Client: A phenylalanine stands out at this site on a Staphylococcaceae acetyltransferase: it sits on a strand where both CDR2 and CDR3 of my nanobody reach it.

The target is: MLPDSTIYVYYADNQIIGFAGLYEQYIAGIFITDNYRNKGRGRLILERLKTDYSVLNLHVYEKNEGATRFYTKHHFEIRSKEFEEATQEYEYLMEWSSN

The starting nanobody is: QWQLVESGGGLVQAGGSLRLSCTASGFTISRALMGWYRQTAGNEREWVAWIFDLGGTIYADSVKGRFTISRDNAKNTVYLQMNSLKPEDTAVYYCAAAPPNSVDSESNLYWGQGTPVTVSS

Predicted starting complex, target first:
Amino acid sequence: MLPDSTIYVYYADNQIIGFAGLYEQYIAGIFITDNYRNKGRGRLILERLKTDYSVLNLHVYEKNEGATRFYTKHHFEIRSKEFEEATQEYEYLMEWSSN
Amino acid sequence: QWQLVESGGGLVQAGGSLRLSCTASGFTISRALMGWYRQTAGNEREWVAWIFDLGGTIYADSVKGRFTISRDNAKNTVYLQMNSLKPEDTAVYYCAAAPPNSVDSESNLYWGQGTPVTVSS
């Protein structure tokens, strides 16, 4: 049984603009509601998470270059590369720390 | 090609229950953020529930305590158990998948074709 997960819900103008799901310091996903175009809301969510955590980590598939660029831009670094048998894909473990 | 196929919708009386299923093909859901949305005629789709790859869930306030999302990665299937149904739950229910490990928006989701649910009073 997995331990409790933490779900952050982000609001603007009394509407949900996105959410982030975490398991301890692991980011399971960040999702932004579509309101016609992206306006840097992924950055806002990450900045809020960084105020509550000293370390954050996640996995990103190697082929997902957009996500890799996004997290690298926000000061995550690749720590390792793993092969996932179920998908036949390589994925990066990426990490950010406040130090 | 990625496909999501919903099933289990139908007509049910208020207070009743339905279980929706969504089976994926062309990809494995094991690392995906999976969810359910619903839509009434003339309105935007609204999120209902999401389930993360490690099992964490989030629900819209209108369905908390009545609906349960779950996943069976071995069957590549996500479920929505809907209990204590109300007429306002009447909608077409859509399964949704976000690409794994990404920052996503609703415009980047993969969608099923939808399964209609009608809750009569």

Consultant: That is target Phe31, numbering sequentially along each chain rather than by an antibody scheme. The structures and outcomes here are computed, not measured, with binding predicted from how a model scores the interface.

Client: The first trial is R31W in CDR1, where binder Arg31 forms salt bridges with target Glu84 and Glu91. What happens?

Consultant: The change is predicted to be neutral, so the start remains the working design. Tryptophan rests against target Ala86 and Thr87, which may offset the lost charge pairing.

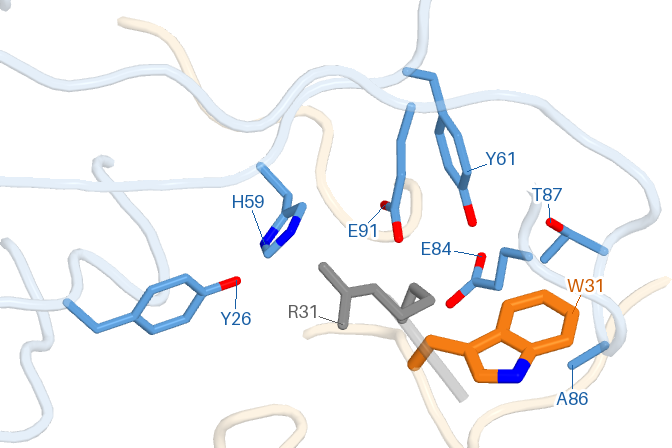
R31W near target Glu84, Ala86, Thr87 and Glu91, with the old side chain gray, the new one orange and target residues blue. Dashes in these pictures mark polar contacts in a single prediction; the discussion ignores those that don't recur across predictions.

Client: What about E106S in CDR3? The glutamate lies against target Phe31, Thr33 and Asp34, hydrogen bonding to the backbones of Ile32 and Asp34.

Consultant: It scores about level and is not kept. Serine retains only the Asp34 contacts, which apparently suffice in this background.

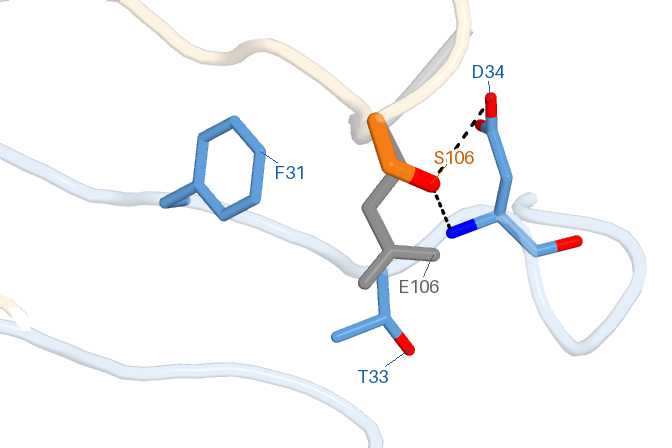
E106S beside target Phe31, Thr33 and Asp34.

Client: And D53Y in CDR2, where the aspartate only grazes target Ala28?

Consultant: Predicted binding is essentially unchanged, so the aspartate stays. Tyrosine packs against Ala28, but that contact seems to add little.

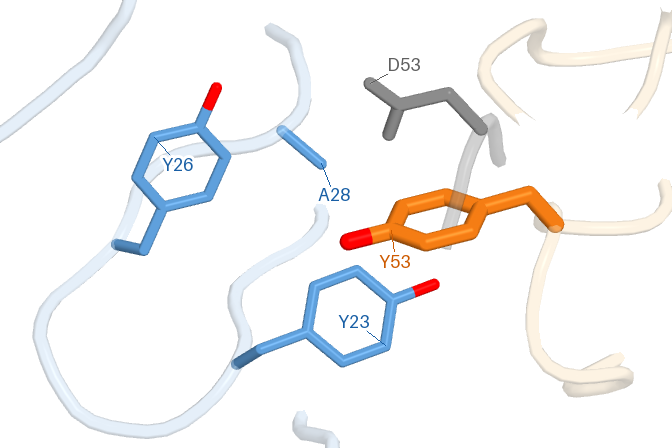
D53Y with target Tyr23, Tyr26 and Ala28.

Client: N101S replaces a CDR3 asparagine that leans on target His59 and hydrogen bonds to its backbone.

Consultant: This is also predicted to be neutral and is set aside. Serine hydrogen bonds to target Tyr26 and the backbones of Ile27 and Ala28, and touches Leu58 and His59. Nearby CDR3 residues gain contacts too, so a richer network need not score higher.

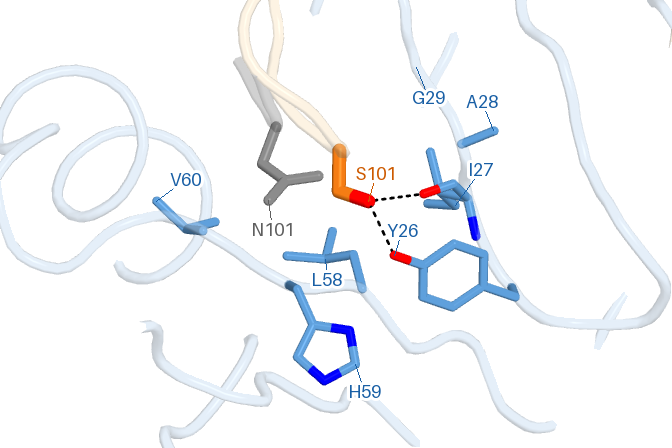
N101S among target Tyr26, Ile27, Ala28 and His59.

Client: How does L54F fare? That CDR2 leucine rests on target Tyr23.

Consultant: It is predicted to boost binding and enters the working design. Phenylalanine spans target Ser5, Gly21, Tyr23 and Ala28, while binder Leu33 gains contact with target Phe31. The small strand residues probably leave a shallow surface that suits a flat ring.

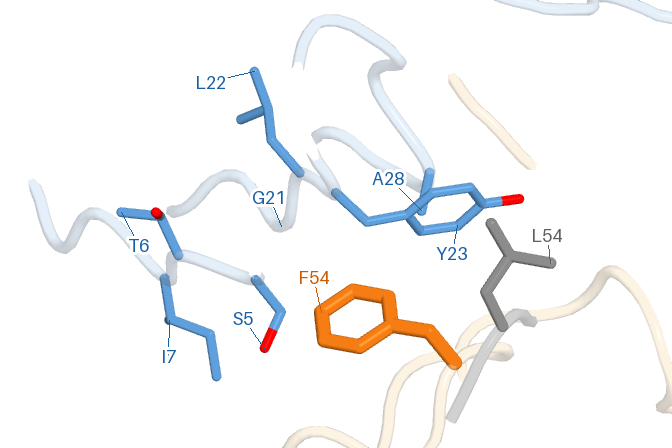
L54F against target Ser5, Gly21, Tyr23 and Ala28.

Client: Suppose F52V and E106R come together. Binder Phe52, in CDR2, covers target Ile7, Phe19, Ala20, Gly21 and Gly29, while binder Glu106 meets target Phe31, Thr33 and Asp34.

Consultant: The pair scores below the working design and is dropped. No reliable pose emerges, so there are no new contacts to interpret, and neither change can be singled out.

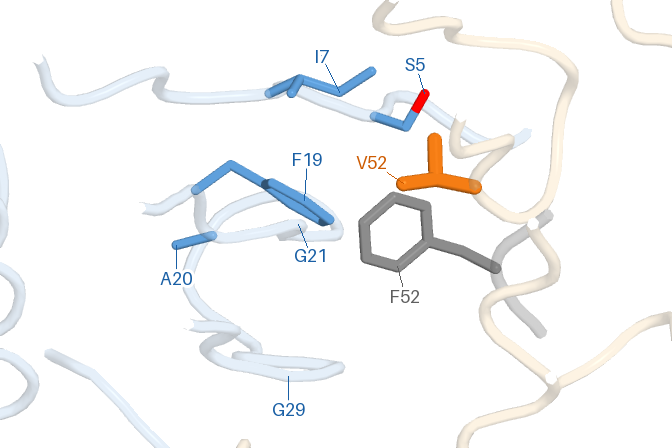
F52V with target Ile7, Phe19, Gly21 and Gly29.

Client: What does F54V do to a position that covers target Ser5, Gly21, Tyr23 and Ala28?

Consultant: Predicted binding is weaker, so phenylalanine stays. Valine keeps the other contacts but loses Gly21, probably because it is too short to reach across.

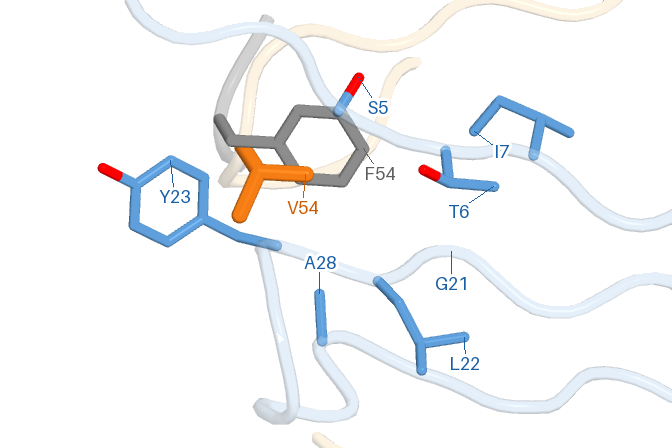
F54V near target Ser5, Gly21, Tyr23 and Ala28.

Client: Take F54H with E106F, replacing that same ring and the glutamate lying along target Phe31, Thr33 and Asp34.

Consultant: That variant is inferior by the score and is discarded. Histidine touches target Ser5 and Tyr23 and hydrogen bonds to the Leu22 backbone, but loses Gly21 and Ala28. Binder Phe106 merely brushes target Arg37. Lost packing at either position could be responsible.

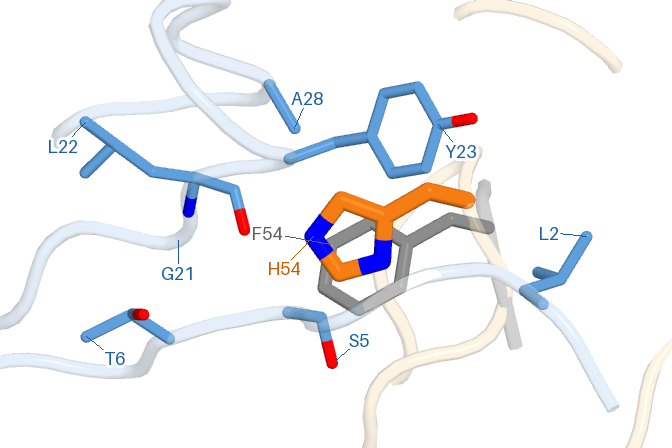
F54H beside target Ser5, Leu22 and Tyr23.

Client: In CDR2, W50V replaces a tryptophan set against target Phe19 and Phe31. How does it compare?

Consultant: It scores about the same, and the working design stands. Valine scarcely reaches those rings, but binder Tyr37 now meets target Phe31, and binder Trp47 replaces Leu33 against target Phe19. These neighbors may compensate.

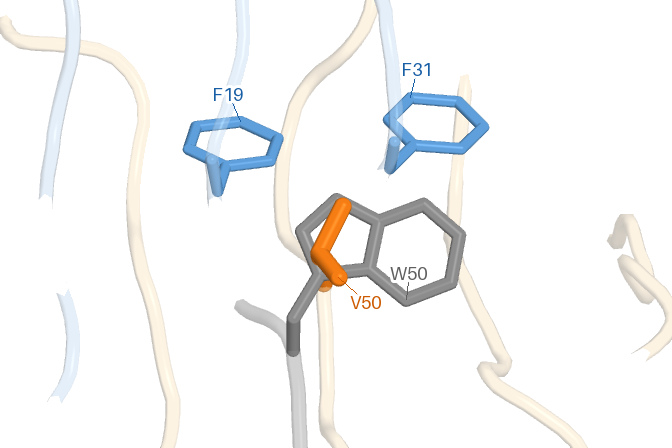
W50V facing target Phe19 and Phe31.

Client: And I58F, where the CDR2 isoleucine touches target Val9 and Phe19?

Consultant: It is predicted to be deleterious, so isoleucine remains. The ring keeps those contacts and adds target Ile7. Binder Trp47 and Val103 gain contacts, while Leu33 leaves target Phe19. The contacts do not clearly explain the result.

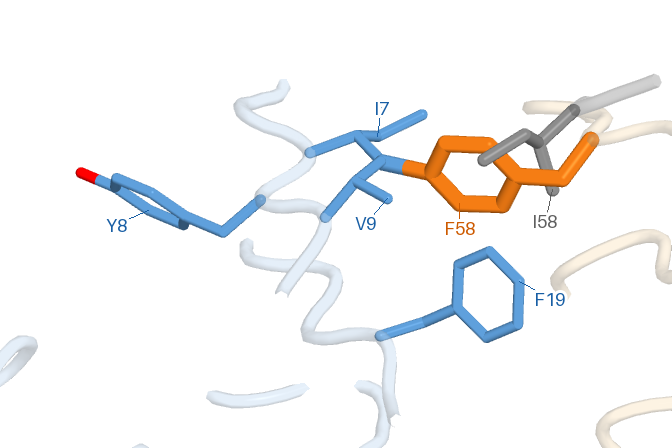
I58F with target Ile7, Val9 and Phe19.

Client: D104A changes a CDR3 aspartate that, in the working design, only skims target Ile32.

Consultant: Predicted binding is stronger, and alanine is carried forward. Its backbone hydrogen bonds to those of target Ile30 and Ile32, a pairing the aspartate made in the starting design. Binder Asn101, Val103 and Ser105 gain contacts, though Thr28 and Leu33 lose some. A small, uncharged side chain may let the loop settle more easily along the strand.

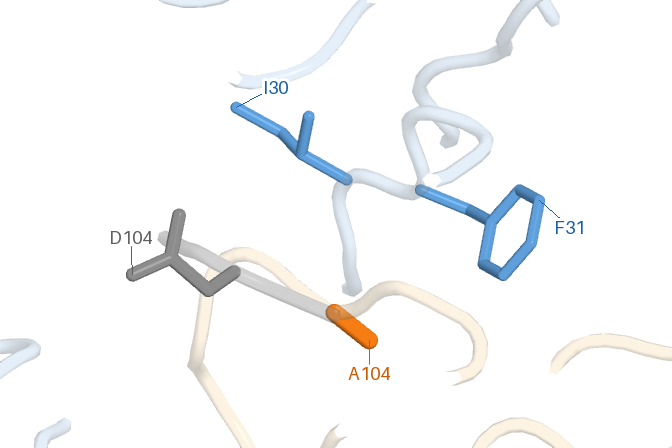
D104A near target Ile30 and Phe31, with the old binder laid onto the new pose.

Client: What of R31K with F52I? The arginine pairs with target Glu84 and Glu91, and the phenylalanine covers target Ile7, Phe19, Ala20, Gly21 and Gly29.

Consultant: Together they are predicted to diminish binding, and neither is kept. Lysine pairs only with Glu84, and isoleucine reaches only Ile7 and Gly21. Binder Phe54 also loses part of its footing. Either reduced charge pairing or looser CDR2 packing could account for it.

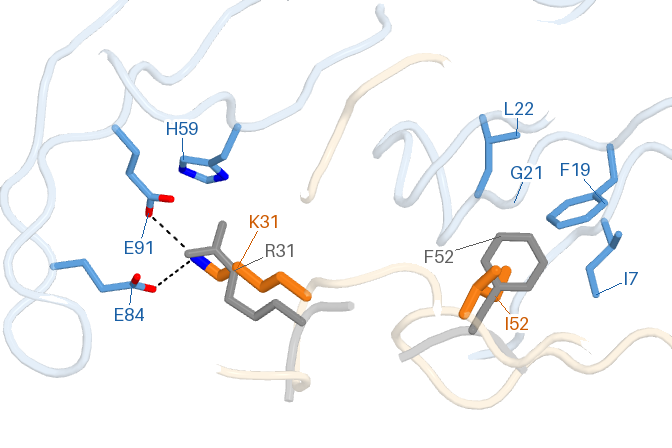
F52I and R31K with target Ile7, Phe19, Gly21, Glu84 and Glu91.

Client: How about A104L, given alanine's backbone bonds to target Ile30 and Ile32?

Consultant: Leucine scores below alanine, which stays. It preserves those bonds and adds packing against target Phe31, but binder Glu106 loses its hydrogen bond to target Thr33. The extra bulk may nudge the adjoining loop.

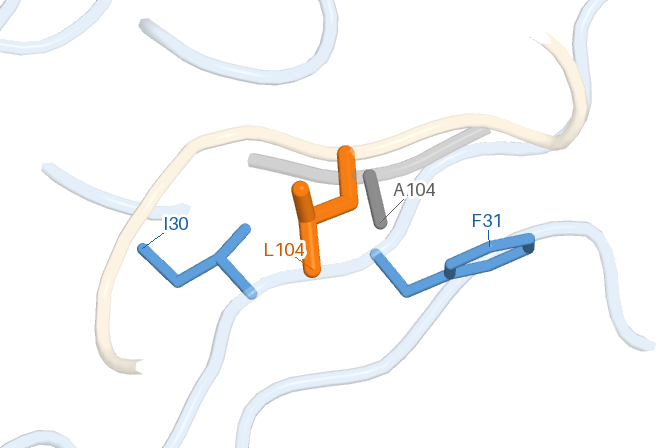
A104L beside target Ile30 and Phe31.

Client: Consider W50R with N101F. The tryptophan contacts target Phe19 and Phe31, and the asparagine hydrogen bonds to target Tyr26 and the His59 backbone.

Consultant: Predicted binding is far weaker, so both are dropped. Arginine still lies against those rings, while phenylalanine touches target His59 and Tyr61 without the hydrogen bonds. Binder Glu106 also loses its bond to target Thr33. A charge in a hydrophobic patch and lost polar anchoring are both plausible costs, but this trial cannot separate them.

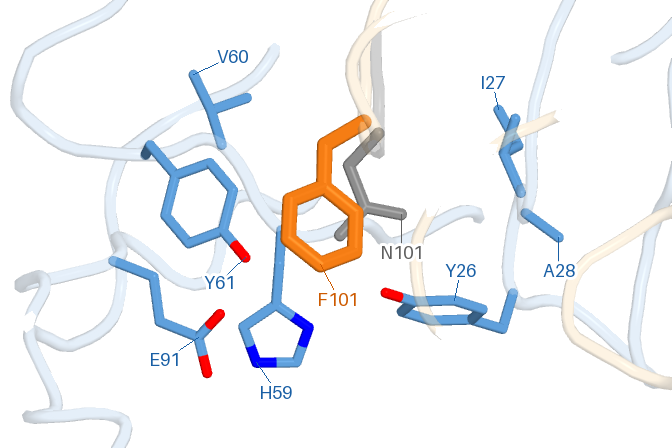
N101F among target Tyr26, His59 and Tyr61.

Client: And R31Y with N101L, replacing the arginine that bridges target Glu84 and Glu91, and that same asparagine?

Consultant: The combination is inferior by the score and is not adopted. Tyrosine hardly contacts target Glu84 and Ala86, and leucine sits against target His59 and Val60. Both positions give up polar interactions, so either might contribute.

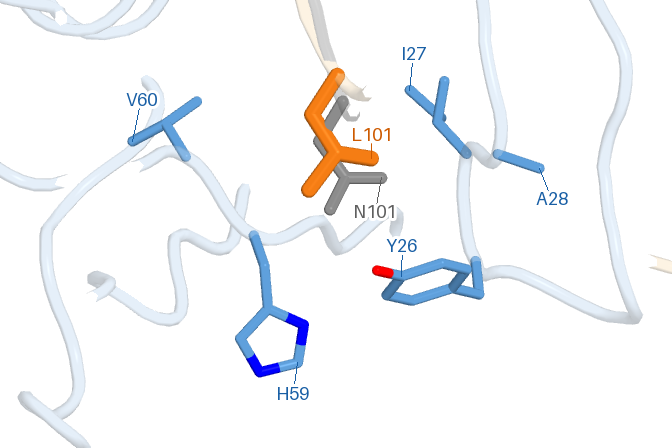
N101L near target Tyr26, His59 and Val60.

Client: E106G removes a glutamate that now packs against target Phe31 and Thr33 and hydrogen bonds to Thr33 and the Asp34 backbone. It also sits near Asp34's like charge.

Consultant: The change is predicted to be deleterious, so glutamate stays. Glycine makes only glancing contact with that stretch, and binder Ser107 loses a backbone hydrogen bond to target Asp34. The glutamate's contacts seem to outweigh any repulsion.

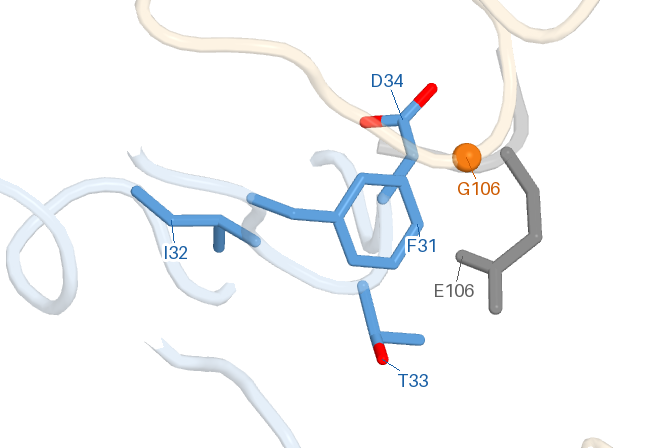
E106G along target Phe31, Ile32, Thr33 and Asp34.

Client: What does E106H do, starting from those same glutamate contacts?

Consultant: It scores below the working design and is left out. Histidine touches target Phe31 and bonds to Asp34 through its own backbone, but loses Thr33. Glutamate and the earlier serine both bond to Asp34's backbone, which may be what glycine and histidine lack.

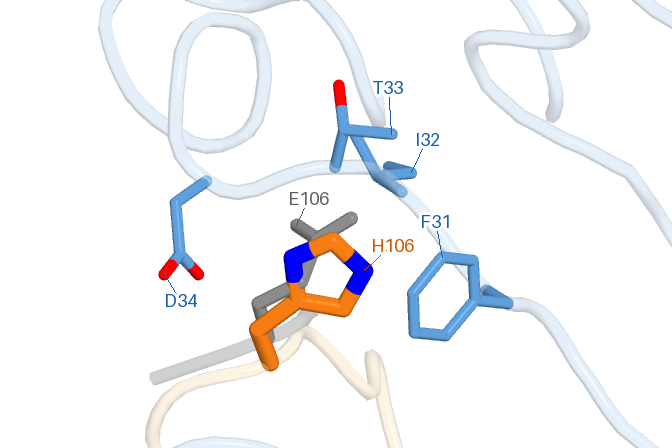
E106H with target Phe31, Thr33 and Asp34.

Client: How about D53P with P99E? The aspartate just brushes target Tyr23 and Ala28, and the CDR3 proline has no consistent target contact.

Consultant: The pair is predicted to be beneficial and joins the working design. Binder Pro53 rests on target Ala28, while binder Glu99 packs against target Tyr61 and Asn64 and hydrogen bonds to the latter. Binder Ala104 also gains contact with target Phe31. Proline may steady CDR2 and glutamate may extend the interface, but neither can take the credit alone.

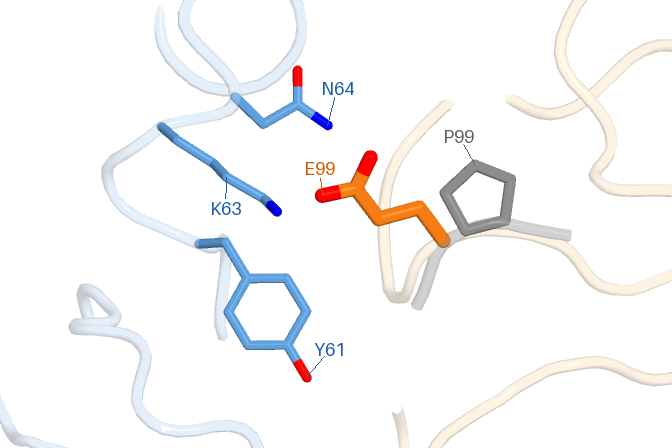
P99E beside target Tyr61, Lys63 and Asn64.

Client: Which design ranks highest overall?

Consultant: The one carrying D53P, L54F, P99E and D104A. It is far superior to the start by the score, and its interface is predicted with confidence.

Its sequence is: QWQLVESGGGLVQAGGSLRLSCTASGFTISRALMGWYRQTAGNEREWVAWIFPFGGTIYADSVKGRFTISRDNAKNTVYLQMNSLKPEDTAVYYCAAAEPNSVASESNLYWGQGTPVTVSS

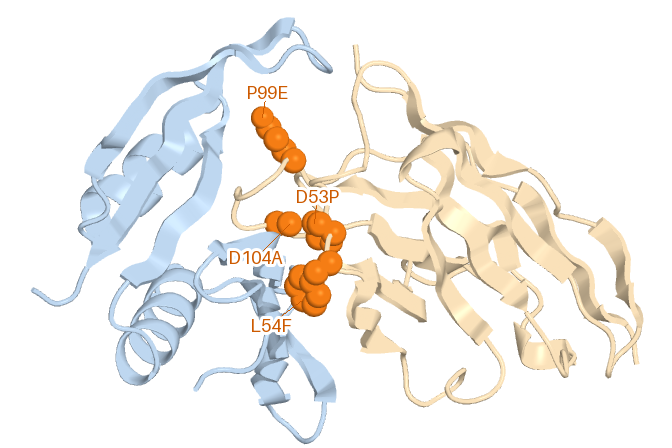
The whole final complex, with the target pale blue, the binder pale orange and side chains that differ from the start as orange spheres.

Client: So what does this target want from a binder?

Consultant: The predictions favor a hydrophobic CDR2 over the target strands bearing Ile7, Phe19, Gly21 and Tyr23. Binder position 54 does best with phenylalanine, and 58 prefers isoleucine to phenylalanine. Binder Phe52 looks central, though its replacements come only in pairs. Position 50 accepts tryptophan or valine.

In CDR3, they favor a small alanine at 104, its backbone paired with target Ile30 and Ile32, and binder Val103 packed alongside. Glutamate at 106 suits target Thr33 and Asp34. Polar partners complete the interface: binder Arg31 for target Glu84 and Glu91, although tryptophan is tolerated, and asparagine or serine at 101 near target His59. Binder Pro53 and Glu99 are favored together.

The predictions argue against valine at 54, leucine at 104, and glycine or histidine at 106. More tentatively, since the evidence comes from paired changes, they disfavor a smaller residue at 52, arginine at 50 and bulky hydrophobic side chains at 101.